Client: The site has a tryptophan on a helix, beside a strand and some loops. The target is HisH, a subunit of imidazole glycerol phosphate synthase from Actinomycetes.

Target sequence: MIPHMGWNTVDAAPGSQLFAGLDAGTRFYFVHSYAVQKWELETPGESPIAPPLVTWATHHVPFVAAVENGPLAATQFHPEKSGDAGAVLLSNWVKGIS

Starting 89-residue minibinder: QKLSKEEREMRRRIREFLRLIARQIRISAGEEVEEEEELTEEDFDRLEDFFMPAVDSKTMKRIVKSAKSPEEMFEKLKEYYRKVYYEDQ

Predicted complex (target, then binder):
């Protein structure tokens, strides 16, 4: 609901492979009108997928900036538009899908 | 056009990952969610606001090696996600 266009930092999930080697002040480029603001997994049961790592950012309110589940990942920011930081993140991701 | 066992397994994981994220987007939008819901075109429009780089490792390596720019790489990845979801339905 709150538009977001510009550079911002993220609170990388502990153990993140995507954000390896990037410090907390690293900025990524965001351009979106909608964001995931709630992350409500169902009660534990027979699930074929382990809960993913979730990286949060803040633009007025907290929102999900990235999700990692082993070799699978998604980001709200655009690594291709995020300069050197984006290139590092993409390199980390490519290495992790091996 | 037969897929290997590894490719089919990774496509299943990609599908489950897409469903997981789409569900959270619906929840965040205040929508009712149900088990075993199929993804709609609206879900895919919302997912495209998330940059979705996940594919199987062989396909990813091929796309990374063949793309001439980061932008081309991401467009190829987005096309692949839609293909995987719709062709495996």
């Amino acid at each position: 609901m709150i538009p977001h266009m510009g550079w911002n930092t993220v609170d990388a999930a502990p153990g993140s492979q995507l954000f390896a080697g990037l410090d907390a002040g690293t900025r990524f480029y965001f351009v979106h009108s909608y964001a995931v603001q709630k992350w409500e997994l169902e009660t534990p049961g027979e699930s074929p997928i382990a809960p993913p790592l979730v990286t949060w950012a803040t633009h007025h309110v907290p929102f999900v900036a990235a999700v990692e589940n082993g070799p699978l990942a998604a980001t709200q920011f655009h690594p291709e538009k995020s300069g050197d930081a984006g290139a590092v993140l993409l390199s980390n991701w490519v290495k992790g899908i091996s | 056009q037969k897929l290997s066992k590894e490719e089919r397994e990774m496509r299943r994981r990609i599908r489950e990952f897409l469903r997981l994220i789409a569900r959270q987007i619906r929840i965040s939008a205040g929508e009712e969610v149900e088990e075993e819901e199929e993804l709609t075109e609206e879900d895919f429009d919302r997912l495209e606001d998330f940059f979705m780089p996940a594919v199987d490792s062989k396909t990813m390596k091929r796309i990374v090696k063949s793309a001439k720019s980061p932008e081309e790489m991401f467009e190829k990845l987005k096309e692949y996600y839609r293909k995987v979801y719709y062709e495996d339905q």

Consultant: That is the target's Trp93, which the binder's Pro53, Met60 and Leu77 touch. A short binder strand pairs with the target's Thr75, while the binder's first helix lies along target residues including Val36, Trp39 and Leu72. All structures and binding outcomes here are computed, not measured. Each candidate makes substitutions in the parent, the best binder so far.

Client: How does I14Y with P53I and F74Y look for binding?

Consultant: Unremarkable, with predicted binding unchanged. Tyr14 rests against target Leu72, which isoleucine only grazed. Ile53, unlike proline, has a backbone NH, and it hydrogen-bonds to target Ala73. Tyr74 picks up target His78 but gives up Pro79 and Leu90. Gains and losses may cancel, and the parent stays.

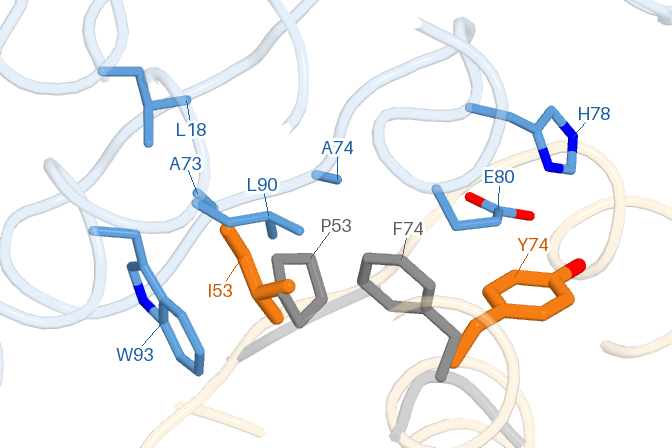
P53I and F74Y near target Ala73, Glu80 and Trp93, with old side chains gray, new ones orange and target residues blue. The close-ups each come from a single predicted structure, whose polar contacts are dashed; only those that persist from model to model count as bonds in the text.

Client: What is the expected affinity change for F51R?

Consultant: None to speak of. Like phenylalanine, arginine pairs its backbone with target Thr75 and touches Pro79. It adds a hydrogen bond to His78 and a salt bridge to Glu80, perhaps offset by the cost of shedding water. It is not adopted here.

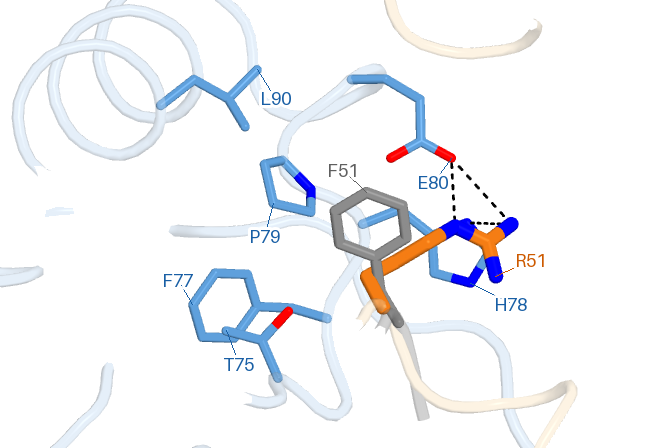
F51R beside target Thr75, His78, Pro79 and Glu80.

Client: How would you describe the impact of S28E?

Consultant: Negative, the predictions say. Ser28, on the first helix, hydrogen-bonds to the backbone of target Gln37 and Lys38. Glutamate keeps only the Gln37 bond, and the binder's Ile25, Ile27 and Phe50 each lose a contact. It may be too long to fit against this loop.

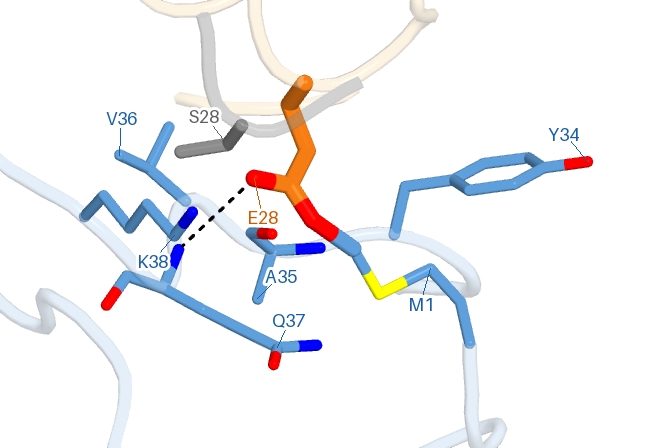
S28E beside target Val36, Gln37 and Lys38.

Client: Does E16A improve, impair or maintain binding?

Consultant: It is predicted to maintain it. Alanine on this first-helix position still touches target Ile49 and adds Pro48, so the glutamate's charge seems dispensable. The parent is unchanged.

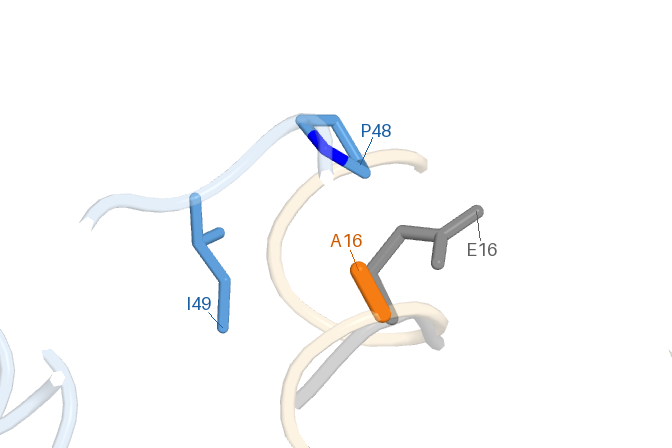
E16A beside target Pro48 and Ile49.

Client: How do P53L, M60I and E71N look together?

Consultant: Level with the parent in predicted binding, so they are dropped. Leu53 gains the backbone bond to target Ala73, but Ile60, on the third helix, loses methionine's contact with Ile97 and hardly reaches Trp93. Position 71 only brushes target Glu80 either way.

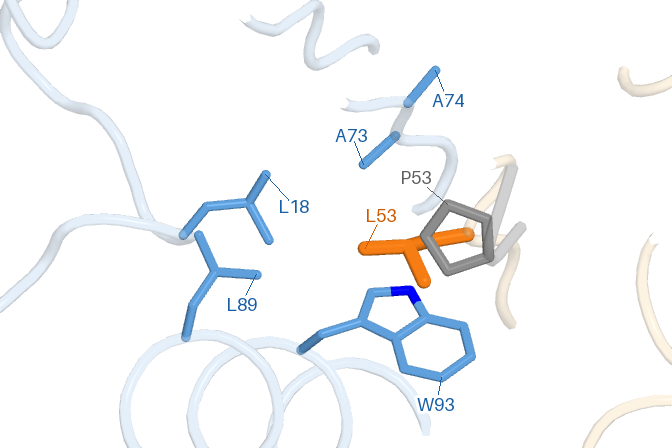
P53L beside target Ala73, Leu89 and Trp93.

Client: What affinity change is expected from P53F?

Consultant: An increase, making this the new parent. Phe53 keeps proline's contacts with target Ala73 and Trp93, forms the backbone bond to Ala73, and extends to Leu90. Isoleucine and leucine made that bond too, with no net gain in their combinations, so the ring probably helps by filling more of this hydrophobic patch.

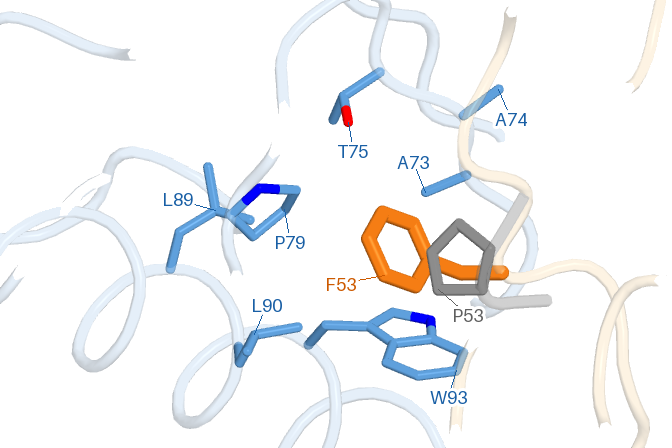
P53F among target Ala73, Leu90 and Trp93.

Client: What is the impact of E16S, S28L and S57W?

Consultant: Strongly negative in the prediction, and they are discarded. In the parent, Glu16 touches target Pro48, Ser57 touches Ile97, and Ser28 bonds to the loop backbone, which a leucine side chain cannot do. The candidate has no reliable modeled placement on the target, so there are no new contacts to assign blame from.

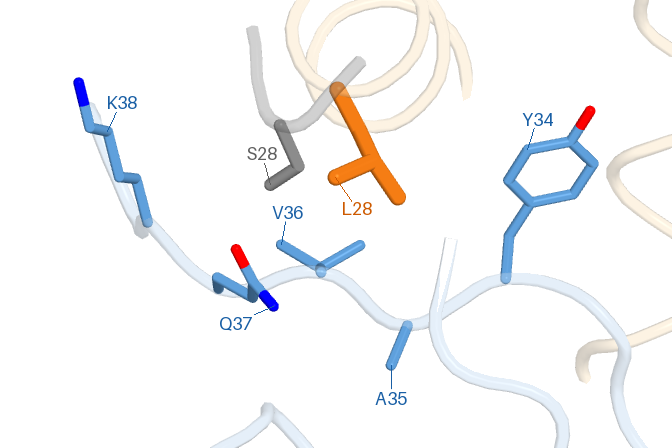
S28L beside target Val36, Gln37 and Lys38.

Client: Estimate whether Q24N, F51R and M60Y improve, impair or maintain binding.

Consultant: They improve predicted binding, and all three enter the parent. The shorter Asn24, on the first helix, releases target Val36 but retains Trp39 and the bond to Glu40's backbone. Arg51 again bonds to His78 and Glu80. Tyr60 trades Trp93 for Val94 and keeps Ile97, while the binder's Val64 now meets Trp93. F51R alone was neutral in the earlier parent, and no single substitution can take the credit.

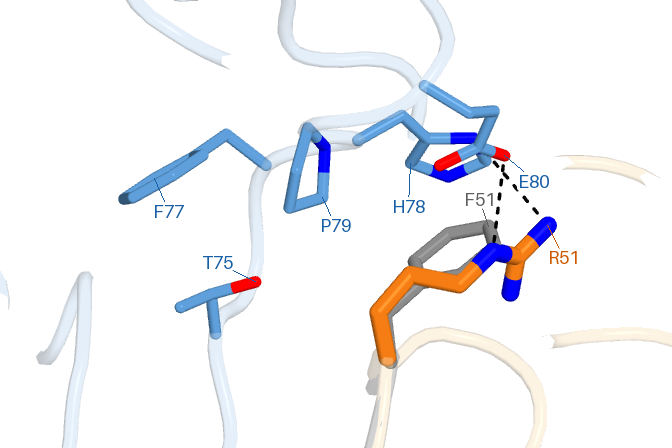
F51R beside target His78, Pro79 and Glu80.

Client: How does D49Y look?

Consultant: Neutral in the model, so Asp49 stays. At this second-helix position, side-chain contact shifts from target His32 to Tyr34. The bond to Gln76 survives, since it comes from the binder's backbone.

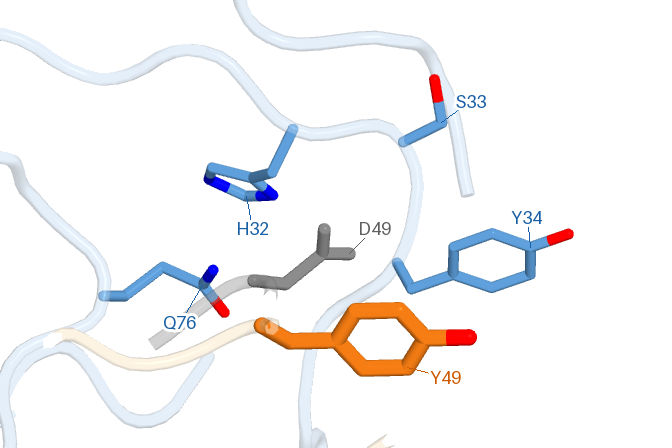
D49Y beside target His32, Tyr34 and Gln76.

Client: What is the expected affinity change with R13Q, L20M and R51I?

Consultant: A decrease. On the first helix, Gln13 moves from target Leu72 to Ile49, and Met20 keeps Trp39 but exchanges Leu41 for Ile49 and Pro52. Ile51 preserves the strand pairing but cannot form arginine's bonds to His78 and Glu80. Any of these could contribute.

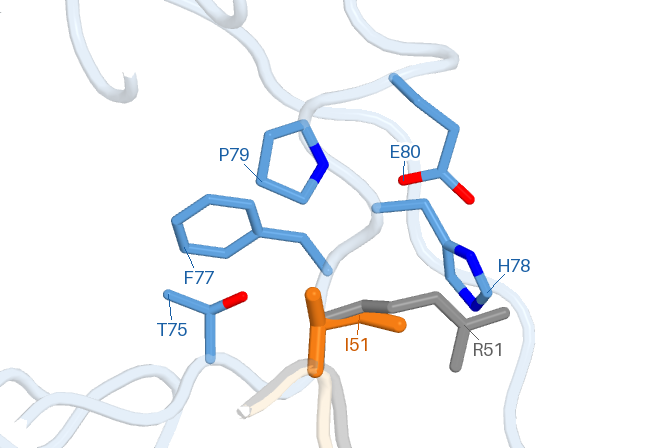
R51I beside target Thr75, His78 and Glu80.

Client: How would you describe the effect of I25M?

Consultant: Negligible, as modeled. Either hydrophobic side chain reaches from the first helix to target Val36, and the parent keeps isoleucine.

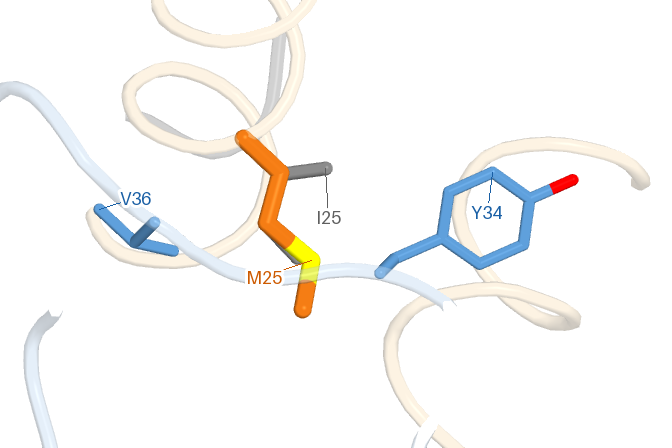
I25M beside target Tyr34 and Val36.

Client: Does S28N help, harm or preserve binding?

Consultant: It is predicted to help, and is carried forward. Asparagine has the same partners as serine, touching target Val36 and bonding to the backbone of Gln37 and Lys38, so its own contacts do not explain the gain. The helix may sit better: the binder's Asn24 adds a bond to target Leu41's backbone, and Leu20 reaches Glu42.

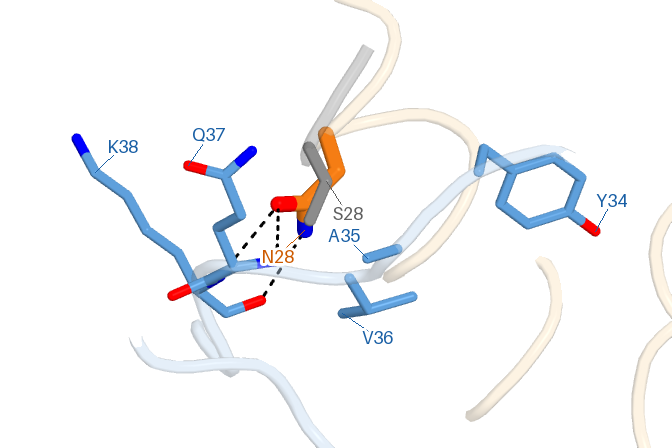
S28N beside target Val36, Gln37 and Lys38.

Client: How does L20M with N24H and F50Y look?

Consultant: Very poor; predicted binding deteriorates sharply. Met20 loses target Leu41, Glu42 and Thr43. His24 keeps the backbone bond to Leu41 but not Glu40. Tyr50, in the loop before the binder's strand, bonds to Gln76 but abandons Val36, Ala74 and Thr75. All three shed contacts, so none can be singled out.

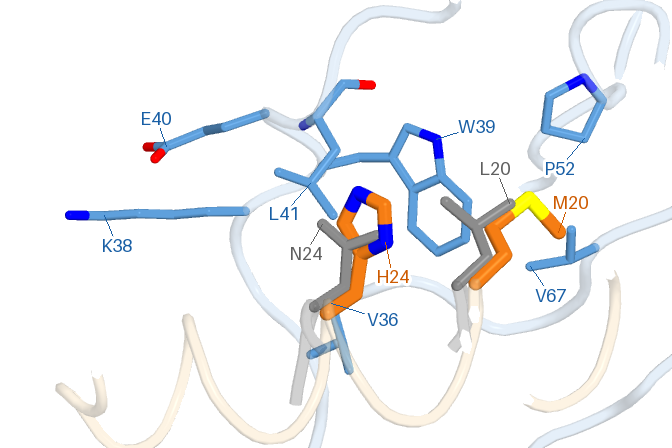
N24H and L20M near target Trp39, Glu40 and Leu41.

Client: What affinity change is expected for F17I?

Consultant: A decrease. From the first helix, Phe17 spans target Val67, Asn69, Leu72, Ala73 and Ala74, whereas isoleucine reaches only Leu72. Hydrophobicity alone seems insufficient without the ring's breadth.

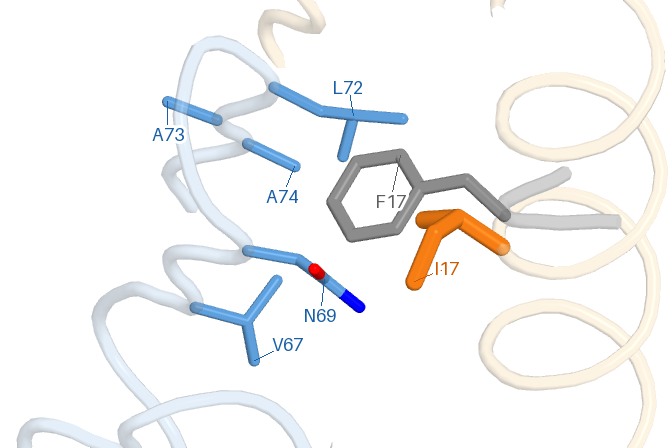
F17I beside target Val67, Leu72 and Ala74.

Client: And the impact of N28K?

Consultant: Heavily negative in the prediction. Lysine touches target Gln37 but loses Val36 and both backbone hydrogen bonds. Since glutamate also fared poorly here, length is a likelier problem than the sign of the charge.

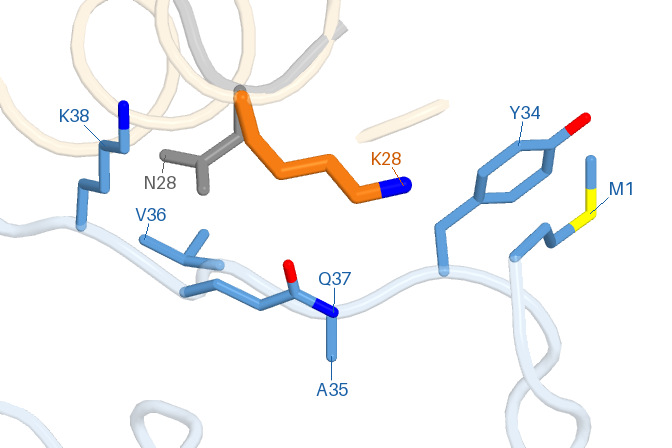
N28K beside target Val36, Gln37 and Lys38.

Client: Estimate how I27L affects binding.

Consultant: It is expected to maintain it. Both isomers lie against target Glu40 and Leu41, so branching seems unimportant at this first-helix position. Ile27 remains.

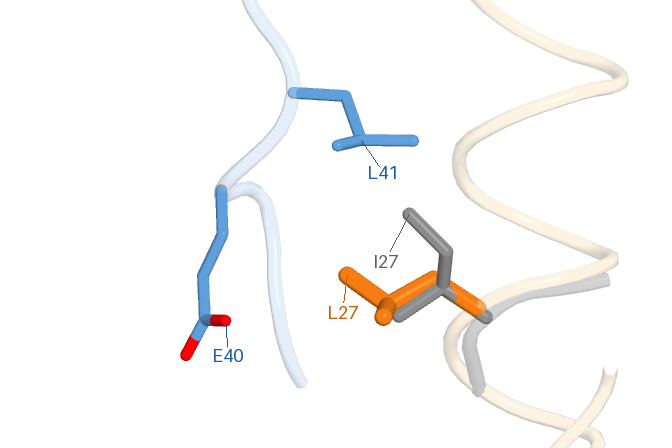
I27L beside target Glu40 and Leu41.

Client: How do F50R, M52F and A54N look?

Consultant: Very poor, with a large predicted loss. Arg50 keeps target Gln76 and gains Tyr34, but leaves Val36, Ala74 and Thr75. Phe52 and Asn54 retain their predecessors' contacts with target Ala74 and Leu72, respectively. That makes a charge at the largely nonpolar position 50 the main suspect, though it is not isolated.

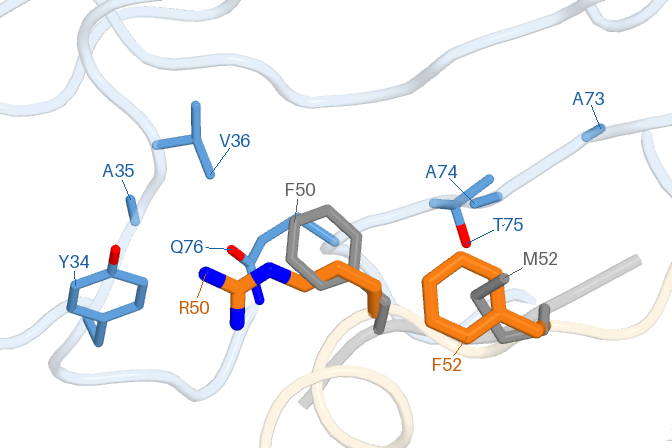
F50R and M52F near target Val36, Ala74 and Gln76.

Client: What is the expected affinity change for R51H?

Consultant: A decrease. Histidine keeps the pairing with target Thr75 and the bond to His78, but loses the Glu80 salt bridge. That may matter in this parent, although phenylalanine matched arginine in the starting design without one, perhaps through nonpolar contact.

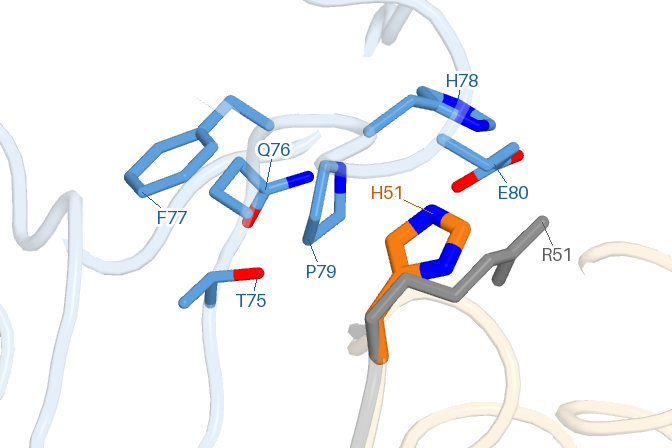
R51H beside target Thr75, His78 and Glu80.

Client: How would you describe the impact of F74Y?

Consultant: Negligible, by the prediction. On the fourth helix, tyrosine gains a hydrogen bond to target Glu80 but loses phenylalanine's contacts with Pro79 and Leu90, apparently an even trade. Phe74 stays.

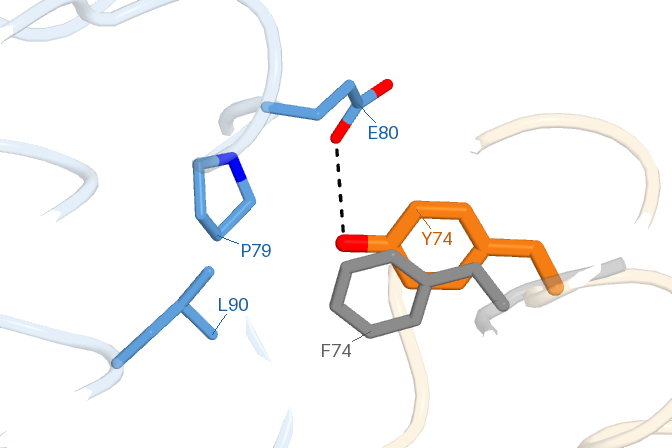
F74Y beside target Pro79, Glu80 and Leu90.

Client: Which design is best overall?

Consultant: The parent carrying Q24N, S28N, F51R, P53F and M60Y. It is predicted to bind far better than the start, with a confidently modeled interface.

Final sequence: QKLSKEEREMRRRIREFLRLIARNIRINAGEEVEEEEELTEEDFDRLEDFRMFAVDSKTYKRIVKSAKSPEEMFEKLKEYYRKVYYEDQ

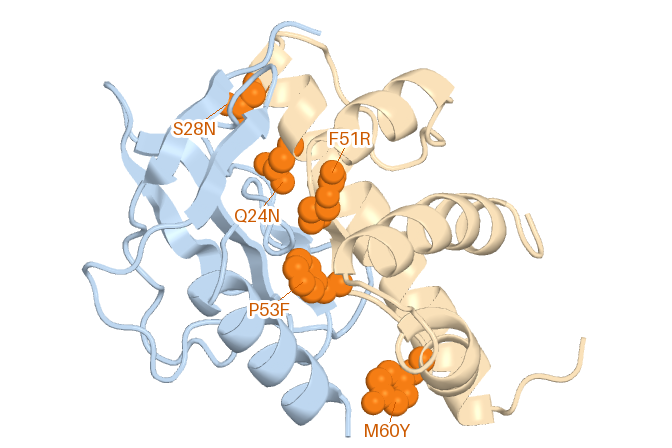
The final complex, with the target pale blue, the binder pale orange and side chains that differ from the start as orange spheres.

Client: What does this target want from a binder?

Consultant: The predictions favor a strand paired with target Ala73 and Thr75, supported by aromatic rings. The binder's Phe53 fills the patch around target Leu90 and Trp93, and Phe17 covers Val67 and Leu72 through Ala74. Phe50 against target Val36 and Leu20 against Trp39 also look worth keeping, though they were changed only in combinations.

The target's loop from Gln37 to Leu41 appears to suit short polar side chains that bond to its backbone, such as the binder's Asn28 and Asn24. Arginine at binder position 51 complements target His78 and Glu80, and Tyr60 covers Val94 and Ile97, though Asn24, Arg51 and Tyr60 showed their gain only together.

Binder positions 16, 25, 27, 49 and 74 tolerate the single substitutions tried. The predictions argue against long charged side chains at 28, a smaller aliphatic one at 17, histidine at 51 and, less certainly, added polarity at 50.